# Substitutions in a nanobody against a Capnocytophaga canimorsus lipocalin-like protein

The target is a lipocalin-like domain-containing protein from Capnocytophaga canimorsus: MNKLTVFIFVLLLGCQKLPSVQKTDLLGVWQLEAIRVGGKAINLSGKPMDLGNCLSQATLTFKENNVKITAYPTAYDCEDSEVIENELPYEIKKNEIILAGKKVHKIIKGKLVMETQRDGLTYLTIYKKVSS

The starting binder is a nanobody (VHH): QVQLVESGGGLVQAGGSLRLSCAASRSTFSKYTMGWYRQAPGKQRELVADISTSGSTNYADSVKGRFTIARDNAKNTAYLQMNSLKPEDTAVYYCNAEFVLISLAELWGQGTQVTVSS

Folding the sequences together gives this model.
């Protein structure tokens, strides 16, 4: 069990003062570590659960001016899957990283975190840095 | 690559109806939020309607009460029923599929023209 992931969920992103994001801390590859929906973690083991096996392989690669997004939305198998790849601009505004002018991320205890609200549910998407 | 294919556009008189379809090529359809956007000449693309994986819907104010979005996960298809059409609904309509759990993991269709004559 990842206690850091639980801390990030409990701290609530909107109420915490965070230091300004430094680009040097952002640059590199971030891999999907956890998704929580309505307080429940989604299984990221890669075994079939209606979502396909590849969710855990999703990455964000931050470059100087753009971020590359790679996701594998297959129902069955990563080797046969199609890939979603987008490369889009980002901005750093104080403690926020804003992808393509619309998706706000924050760095919390060394993790890159996105919070989304829909249908009364809170979605938390958490990435860990895997290389610089 | 998952492909989104729109159909059902065309020319219709004001007050008429059209039903747009968006078919996805792969079984991961049920994992996407499906949306319809439109872009009129000289304007920015705008959200018309979306429907979540759980079936919750959201509509632009300009289309509430006239348009209905639906999904059929067994057919990998999203629908936009457009009633009481007005000339200002004239636009290219685009299907969008977003895997909302991953930052900006989304796909777009090629668009279908809807023209509403007065």
């Amino acid at each position: 069990m990842n206690k850091l992931t639980v801390f990030i969920f409990v701290l609530l992103l909107g109420c915490q003062k965070l230091p300004s994001v430094q680009k040097t801390d952002l640059l590199g590859v971030w891999q999907l570590e956890a998704i929580r929906v309505g307080g429940k973690a989604i299984n990221l083991s890669g075994k079939p659960m209606d979502l396909g096996n590849c969710l855990s392989q999703a990455t964000l690669t931050f470059k100087e001016n753009n971020v590359k997004i790679t996701a594998y939305p297959t129902a069955y198998d990563c080797e046969d899957s199609e890939v979603i790849e987008n490369e889009l601009p980002y901005e750093i505004k104080k403690n926020e990283i804003i992808l393509a002018g619309k998706k706000v991320h924050k760095i919390i205890k060394g993790k890159l975190v996105m919070e989304t609200q829909r249908d009364g549910l809170t979605y938390l998407t958490i990435y860990k840095k895997v290389s610089s | 690559q998952v492909q989104l294919v729109e159909s059902g556009g065309g020319l219709v008189q004001a007050g008429g109806s059209l039903r747009l379809s968006c078919a996805a090529s792969r079984s991961t359809f049920s994992k996407y939020t499906m949306g319809w956007y439109r872009q009129a000449p000289g304007k920015q693309r705008e959200l018309v309607a979306d429907i979540s994986t759980s079936g919750s819907t959201n509509y632009a104010d300009s289309v509430k009460g006239r348009f209905t979005i639906a999904r059929d996960n067994a057919k990998n298809t999203a629908y936009l029923q457009m009633n009481s059409l007005k000339p200002e609904d004239t636009a290219v309509y685009y299907c969008n599929a977003e895997f909302v759990l991953i930052s900006l993991a989304e796909l777009w269709g090629q668009g279908t023209q809807v023209t509403v004559s007065s």

The site is mostly β-strand, with hydrophobic target residues such as I35, I84, L88 and L99 alongside the basic K102, K103 and R118. The nanobody's CDR3 covers the hydrophobic part, while CDR1 reaches target E82 and CDR2 meets target R118 and D119. Numbering is sequential along each chain and follows no antibody scheme.

All structures and changes in binding here are computational predictions, with no measurement behind them. Each mutant is built on the best design so far, the reference, and compared with it.

## D50->Y

D50->Y performs about as well as the reference in silico. In CDR2, D50 forms a salt bridge with target R118, whereas tyrosine finds no lasting partner. Binder E98 now pairs with R118, which may compensate. The substitution is not kept.

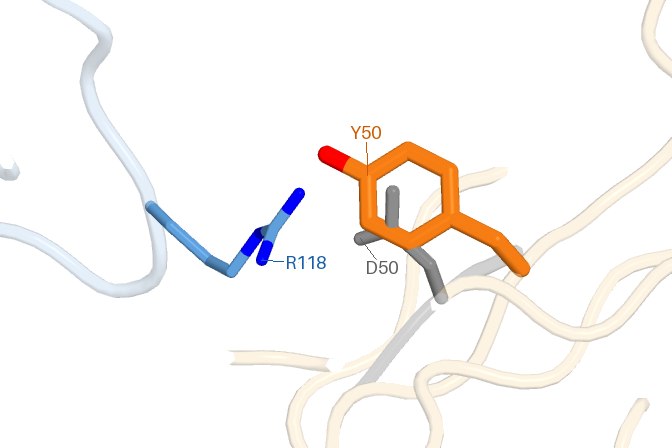
D50->Y beside target R118, with the old side chain in gray, the new one in orange and target residues in blue. These views use one predicted model apiece and draw its polar contacts as dashes; the text counts only contacts that most of the models share.

## L101->W

L101->W leaves predicted binding essentially unchanged. Tryptophan preserves this CDR3 position's contact with target I35 and its backbone hydrogen bond to T125, and also reaches L55 and Y123. There seems to be room for a large ring but no net reward, so leucine stays.

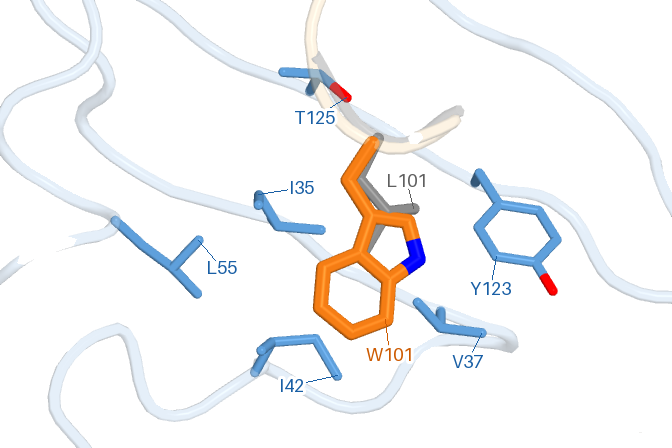
L101->W among target I35, V37, I42, L55, Y123 and T125.

## S103->P

S103->P is predicted to bind more tightly and becomes the reference. The CDR3 serine touches target L60 and hydrogen-bonds to H105 and Y127; proline instead rests against M114 and T116. Nearby, binder F99 gains contact with target I84, and binder V100 with target Y123. Nonpolar packing and a stiffer loop plausibly outweigh the loss of those hydrogen bonds and of binder R26's salt bridge to target E82.

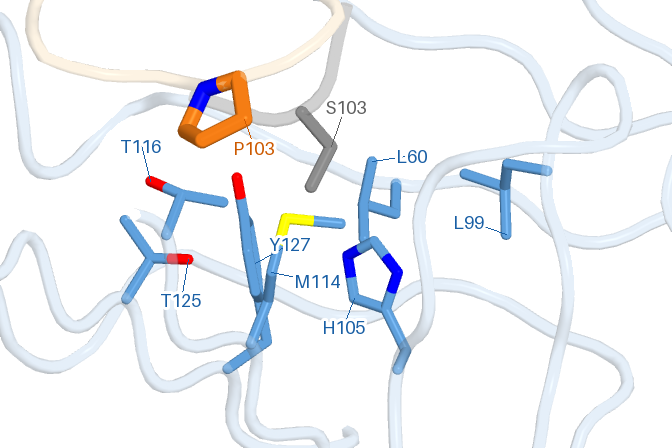
S103->P with target L60, H105, M114, T116 and Y127.

## D50->N

D50->N makes no appreciable difference in silico and is set aside. In this reference D50 only grazes target R118, and asparagine has no persistent contact, so removing the charge probably costs little.

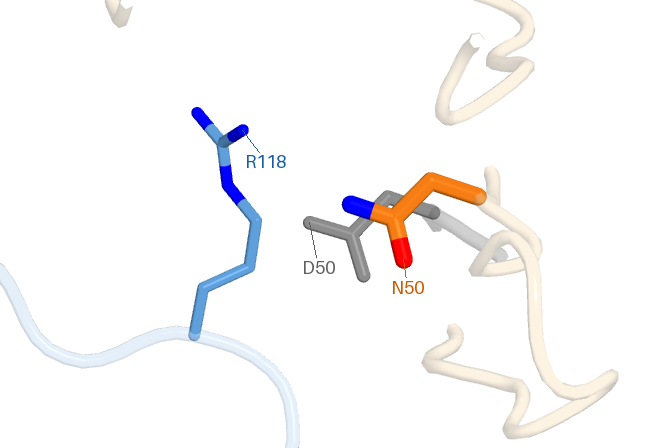
D50->N next to target R118.

## E98->D + L107->F

The CDR3 pair E98->D + L107->F underperforms in silico and is dropped. Aspartate, one methylene shorter, loses E98's salt bridge to target R118, and binder S52 and S54 lose their hydrogen bonds to target D119. Phenylalanine lies against target I84 as leucine does. The lost polar contacts are a likely cause, though neither substitution is tested alone.

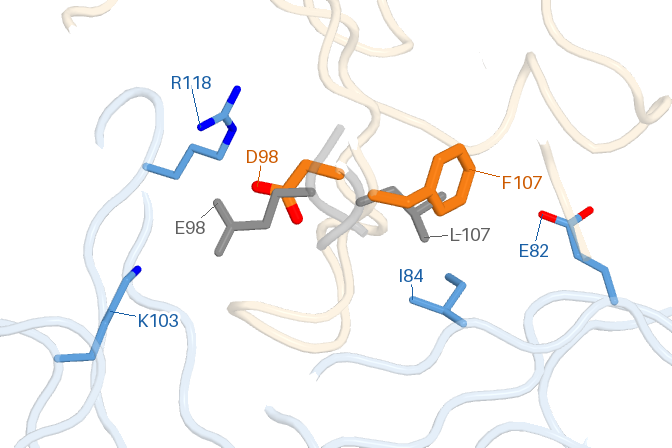
E98->D + L107->F with target E82, I84, K103 and R118.

## L104->P

L104->P outperforms the reference in silico and is carried forward. Proline retains the backbone hydrogen bond to target N86 and the contacts with L99 and K103, while trading L88 for I69 and M114. Salt bridges also appear from binder R26 to target D80 and from binder E106 to target K103. Consecutive prolines may hold CDR3 in a shape that suits this hydrophobic patch.

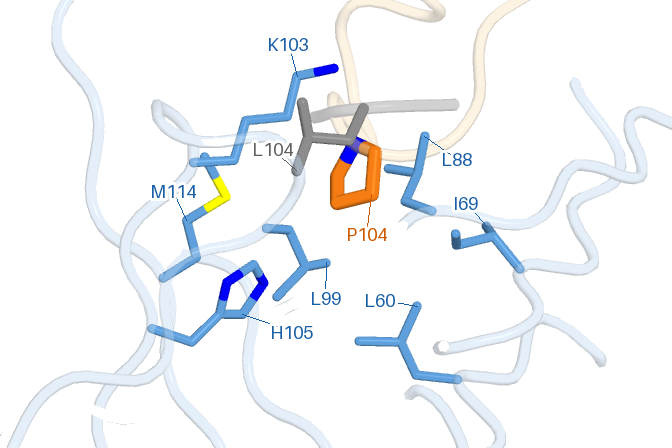
L104->P amid target I69, L88, L99, K103 and M114.

## V100->N

With V100->N, the nanobody is predicted to bind far more weakly, so valine stays. V100 in CDR3 leans on target Y123, and a polar amide presumably suits that ring poorly. The mutant cannot be placed reliably on the target, leaving no new contacts to check this against.

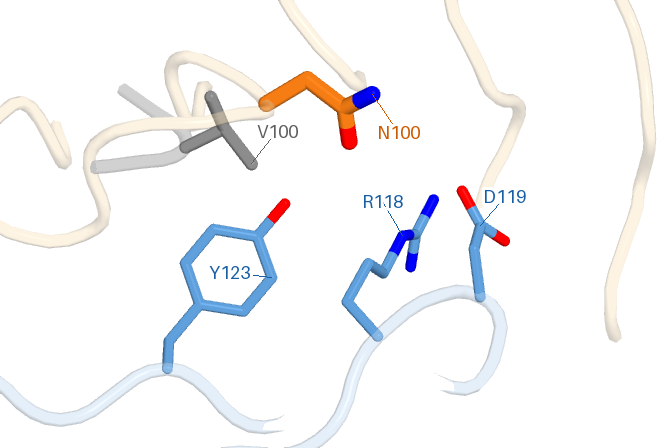
V100->N with target R118, D119 and Y123.

## P103->E

P103->E underperforms heavily in silico and is discarded. The reference proline sits against target K103 and M114, while the mutant has no trustworthy binding geometry. Glutamate may both loosen CDR3 and put a charge where nonpolar contact is preferred.

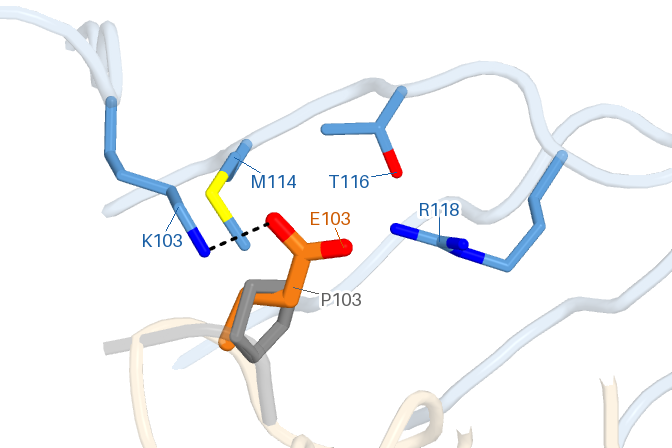
P103->E with target K103, M114, T116 and R118.

## L101->V

Predicted binding is much weaker with L101->V, which is not kept. Leucine spans target I35, L55 and Y123, but valine reaches only I35. Further along CDR3, P104 loses target N86 and M114, and E106 loses its salt bridge to target K103. A shorter, β-branched side chain apparently disturbs how the loop is seated.

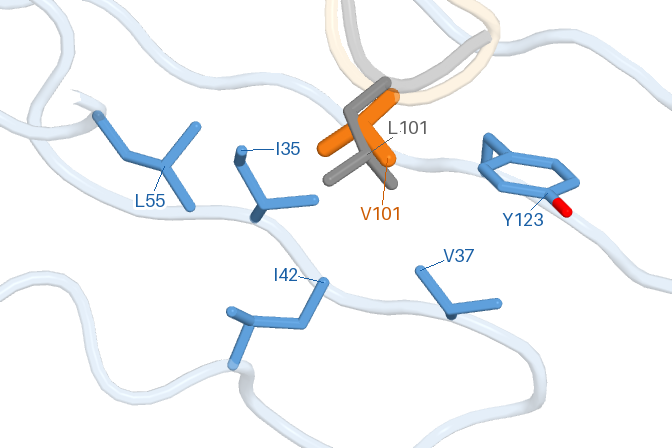
L101->V among target I35, V37, I42, L55 and Y123.

## R26->Y

R26->Y underperforms by a wide margin in silico, and arginine remains. This CDR1 residue makes a salt bridge to target D80, hydrogen-bonds to its backbone and lies against E82. Tyrosine merely brushes E82, and binder P104 loses its hydrogen bond to target N86. A long, positive side chain probably fits this acidic patch better than a neutral ring.

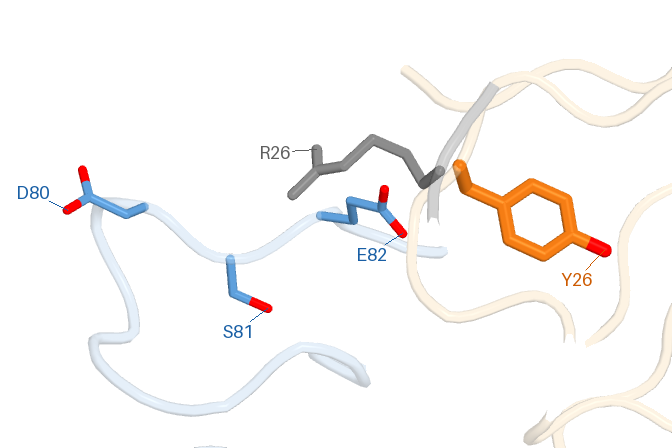
R26->Y beside target D80, S81 and E82.

## K31->F + A105->S

K31->F + A105->S is predicted to bind far more weakly and is dropped. In CDR1, lysine's hydrogen bond to the backbone of target P73 gives way to phenylalanine packing against L51. In CDR3, serine keeps alanine's contact with target I84 but brings a hydroxyl to a nonpolar surface. Binder Y37 also loses a hydrogen bond to target K102. Either substitution, or both, could be responsible.

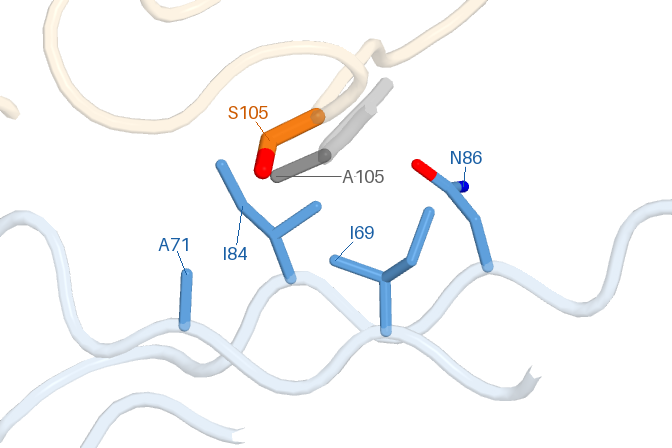
A105->S with target I69, A71, I84 and N86.

## P104->F

P104->F underperforms in silico, so proline stays. Phenylalanine keeps the backbone hydrogen bond to target N86 and much of the packing, exchanging K103 for L88 and K102. However, binder R26 and E106 lose their salt bridges, and binder Y37 its hydrogen bond. The ring seems to fit locally at the expense of polar contacts elsewhere.

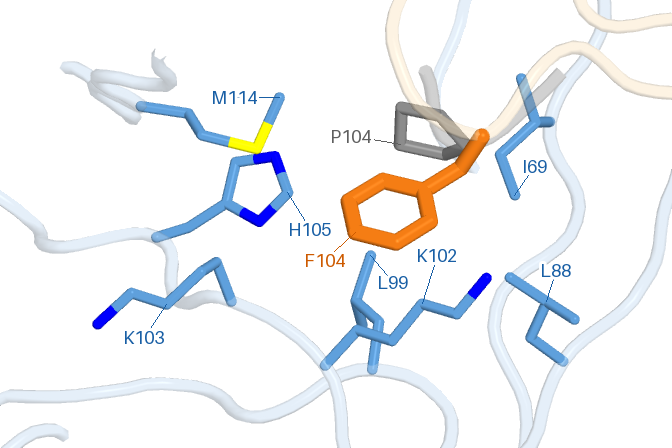
P104->F amid target I69, L88, L99, K102, K103 and M114.

## V100->Y + L107->V

V100->Y + L107->V is predicted to bind more tightly, and both CDR3 substitutions enter the reference. Tyrosine keeps the contact with target Y123, while V107 only skims target I84. Binder S56 gains a hydrogen bond to target R118, and binder R26 loses its salt bridge to target D80. Aromatic packing against Y123 could explain the gain, but the two substitutions cannot be separated.

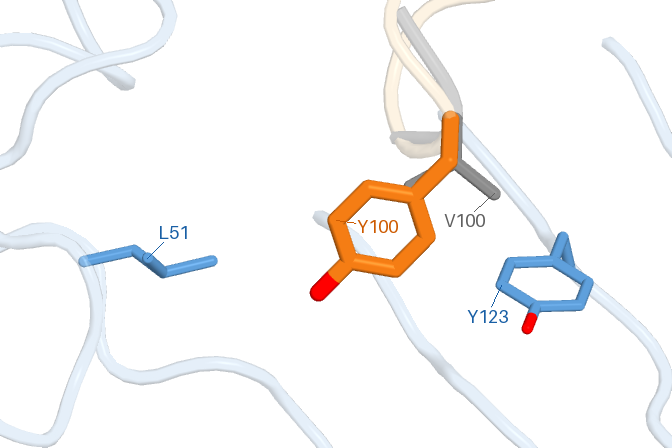
V100->Y with target L51 and Y123.

## R26->G + V107->W

R26->G + V107->W underperforms severely in silico and is rejected. In the reference, R26 lies against target E82 and V107 hardly reaches target I84; the mutant yields no dependable complex. Glycine removes the CDR1 side chain and tryptophan might crowd the base of CDR3, though both explanations are conjecture.

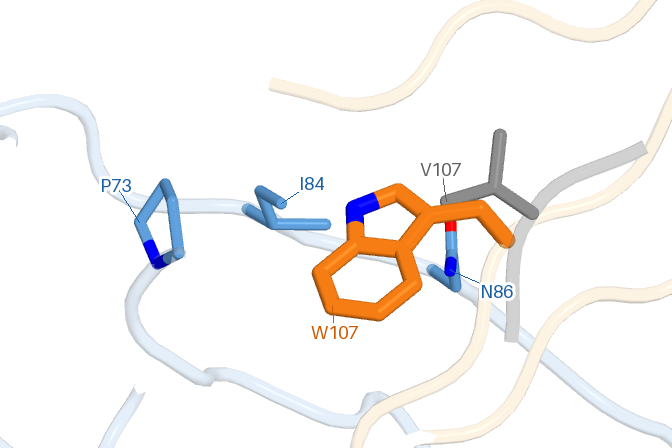
V107->W with target P73, I84 and N86.

## F99->D + L101->I

Much weaker binding is predicted for F99->D + L101->I, so the reference stands. In CDR3, F99 covers target L55 and P73, whereas aspartate keeps only P73. Isoleucine preserves leucine's contacts with target I35 and Y123, while binder S56 loses its hydrogen bonds to target R118. Replacing a packed ring with a charge looks costly, but β-branching at binder position 101 may contribute too.

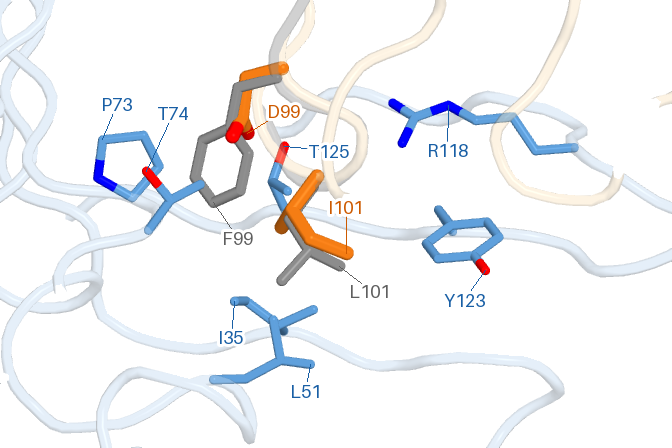
F99->D + L101->I with target I35, L51, P73, R118 and Y123.

## The final design

The best design carries V100->Y + S103->P + L104->P + L107->V and is predicted to bind far more tightly than the starting nanobody, with a confidently modelled interface.

Its sequence is: QVQLVESGGGLVQAGGSLRLSCAASRSTFSKYTMGWYRQAPGKQRELVADISTSGSTNYADSVKGRFTIARDNAKNTAYLQMNSLKPEDTAVYYCNAEFYLIPPAEVWGQGTQVTVSS

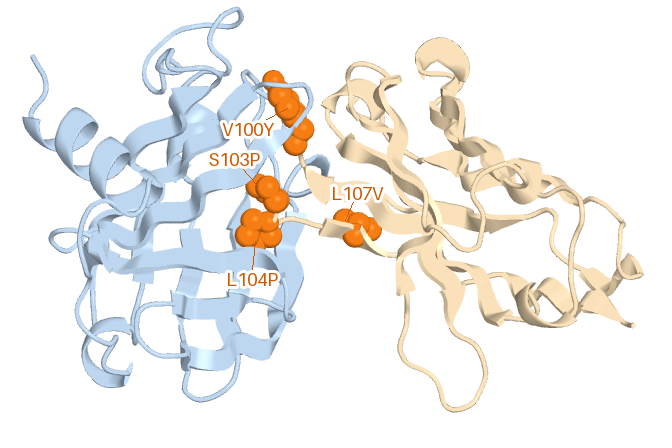
The final complex, with the target in pale blue, the binder in pale orange and side chains that differ from the start as orange spheres.

## What this target wants from a binder

The predictions favor a largely hydrophobic CDR3 with prolines at 103 and 104, which together meet target I69, L99, K103 and M114 and keep a backbone hydrogen bond to N86. Ahead of them, the preferred binder has F99 against target L55 and P73, an aromatic or nonpolar residue at 100 against target Y123, and leucine or tryptophan at 101 reaching both target I35 and Y123. Small, nonpolar binder A105 covers target I84.

Around this core, the predictions favor binder R26 at the target's acidic D80 and E82, binder E98 and E106 near target K103, and CDR2 serines bonded to target R118 and D119. Binder position 50 tolerates both replacements tried, while the preference at 107 remains unresolved.

The models argue against asparagine at binder position 100, valine at 101, glutamate at 103, phenylalanine at 104 and loss of R26. Aspartate at 98 or 99, phenylalanine at 31, isoleucine at 101 and serine at 105 also call for caution, although each is seen only in a double mutant.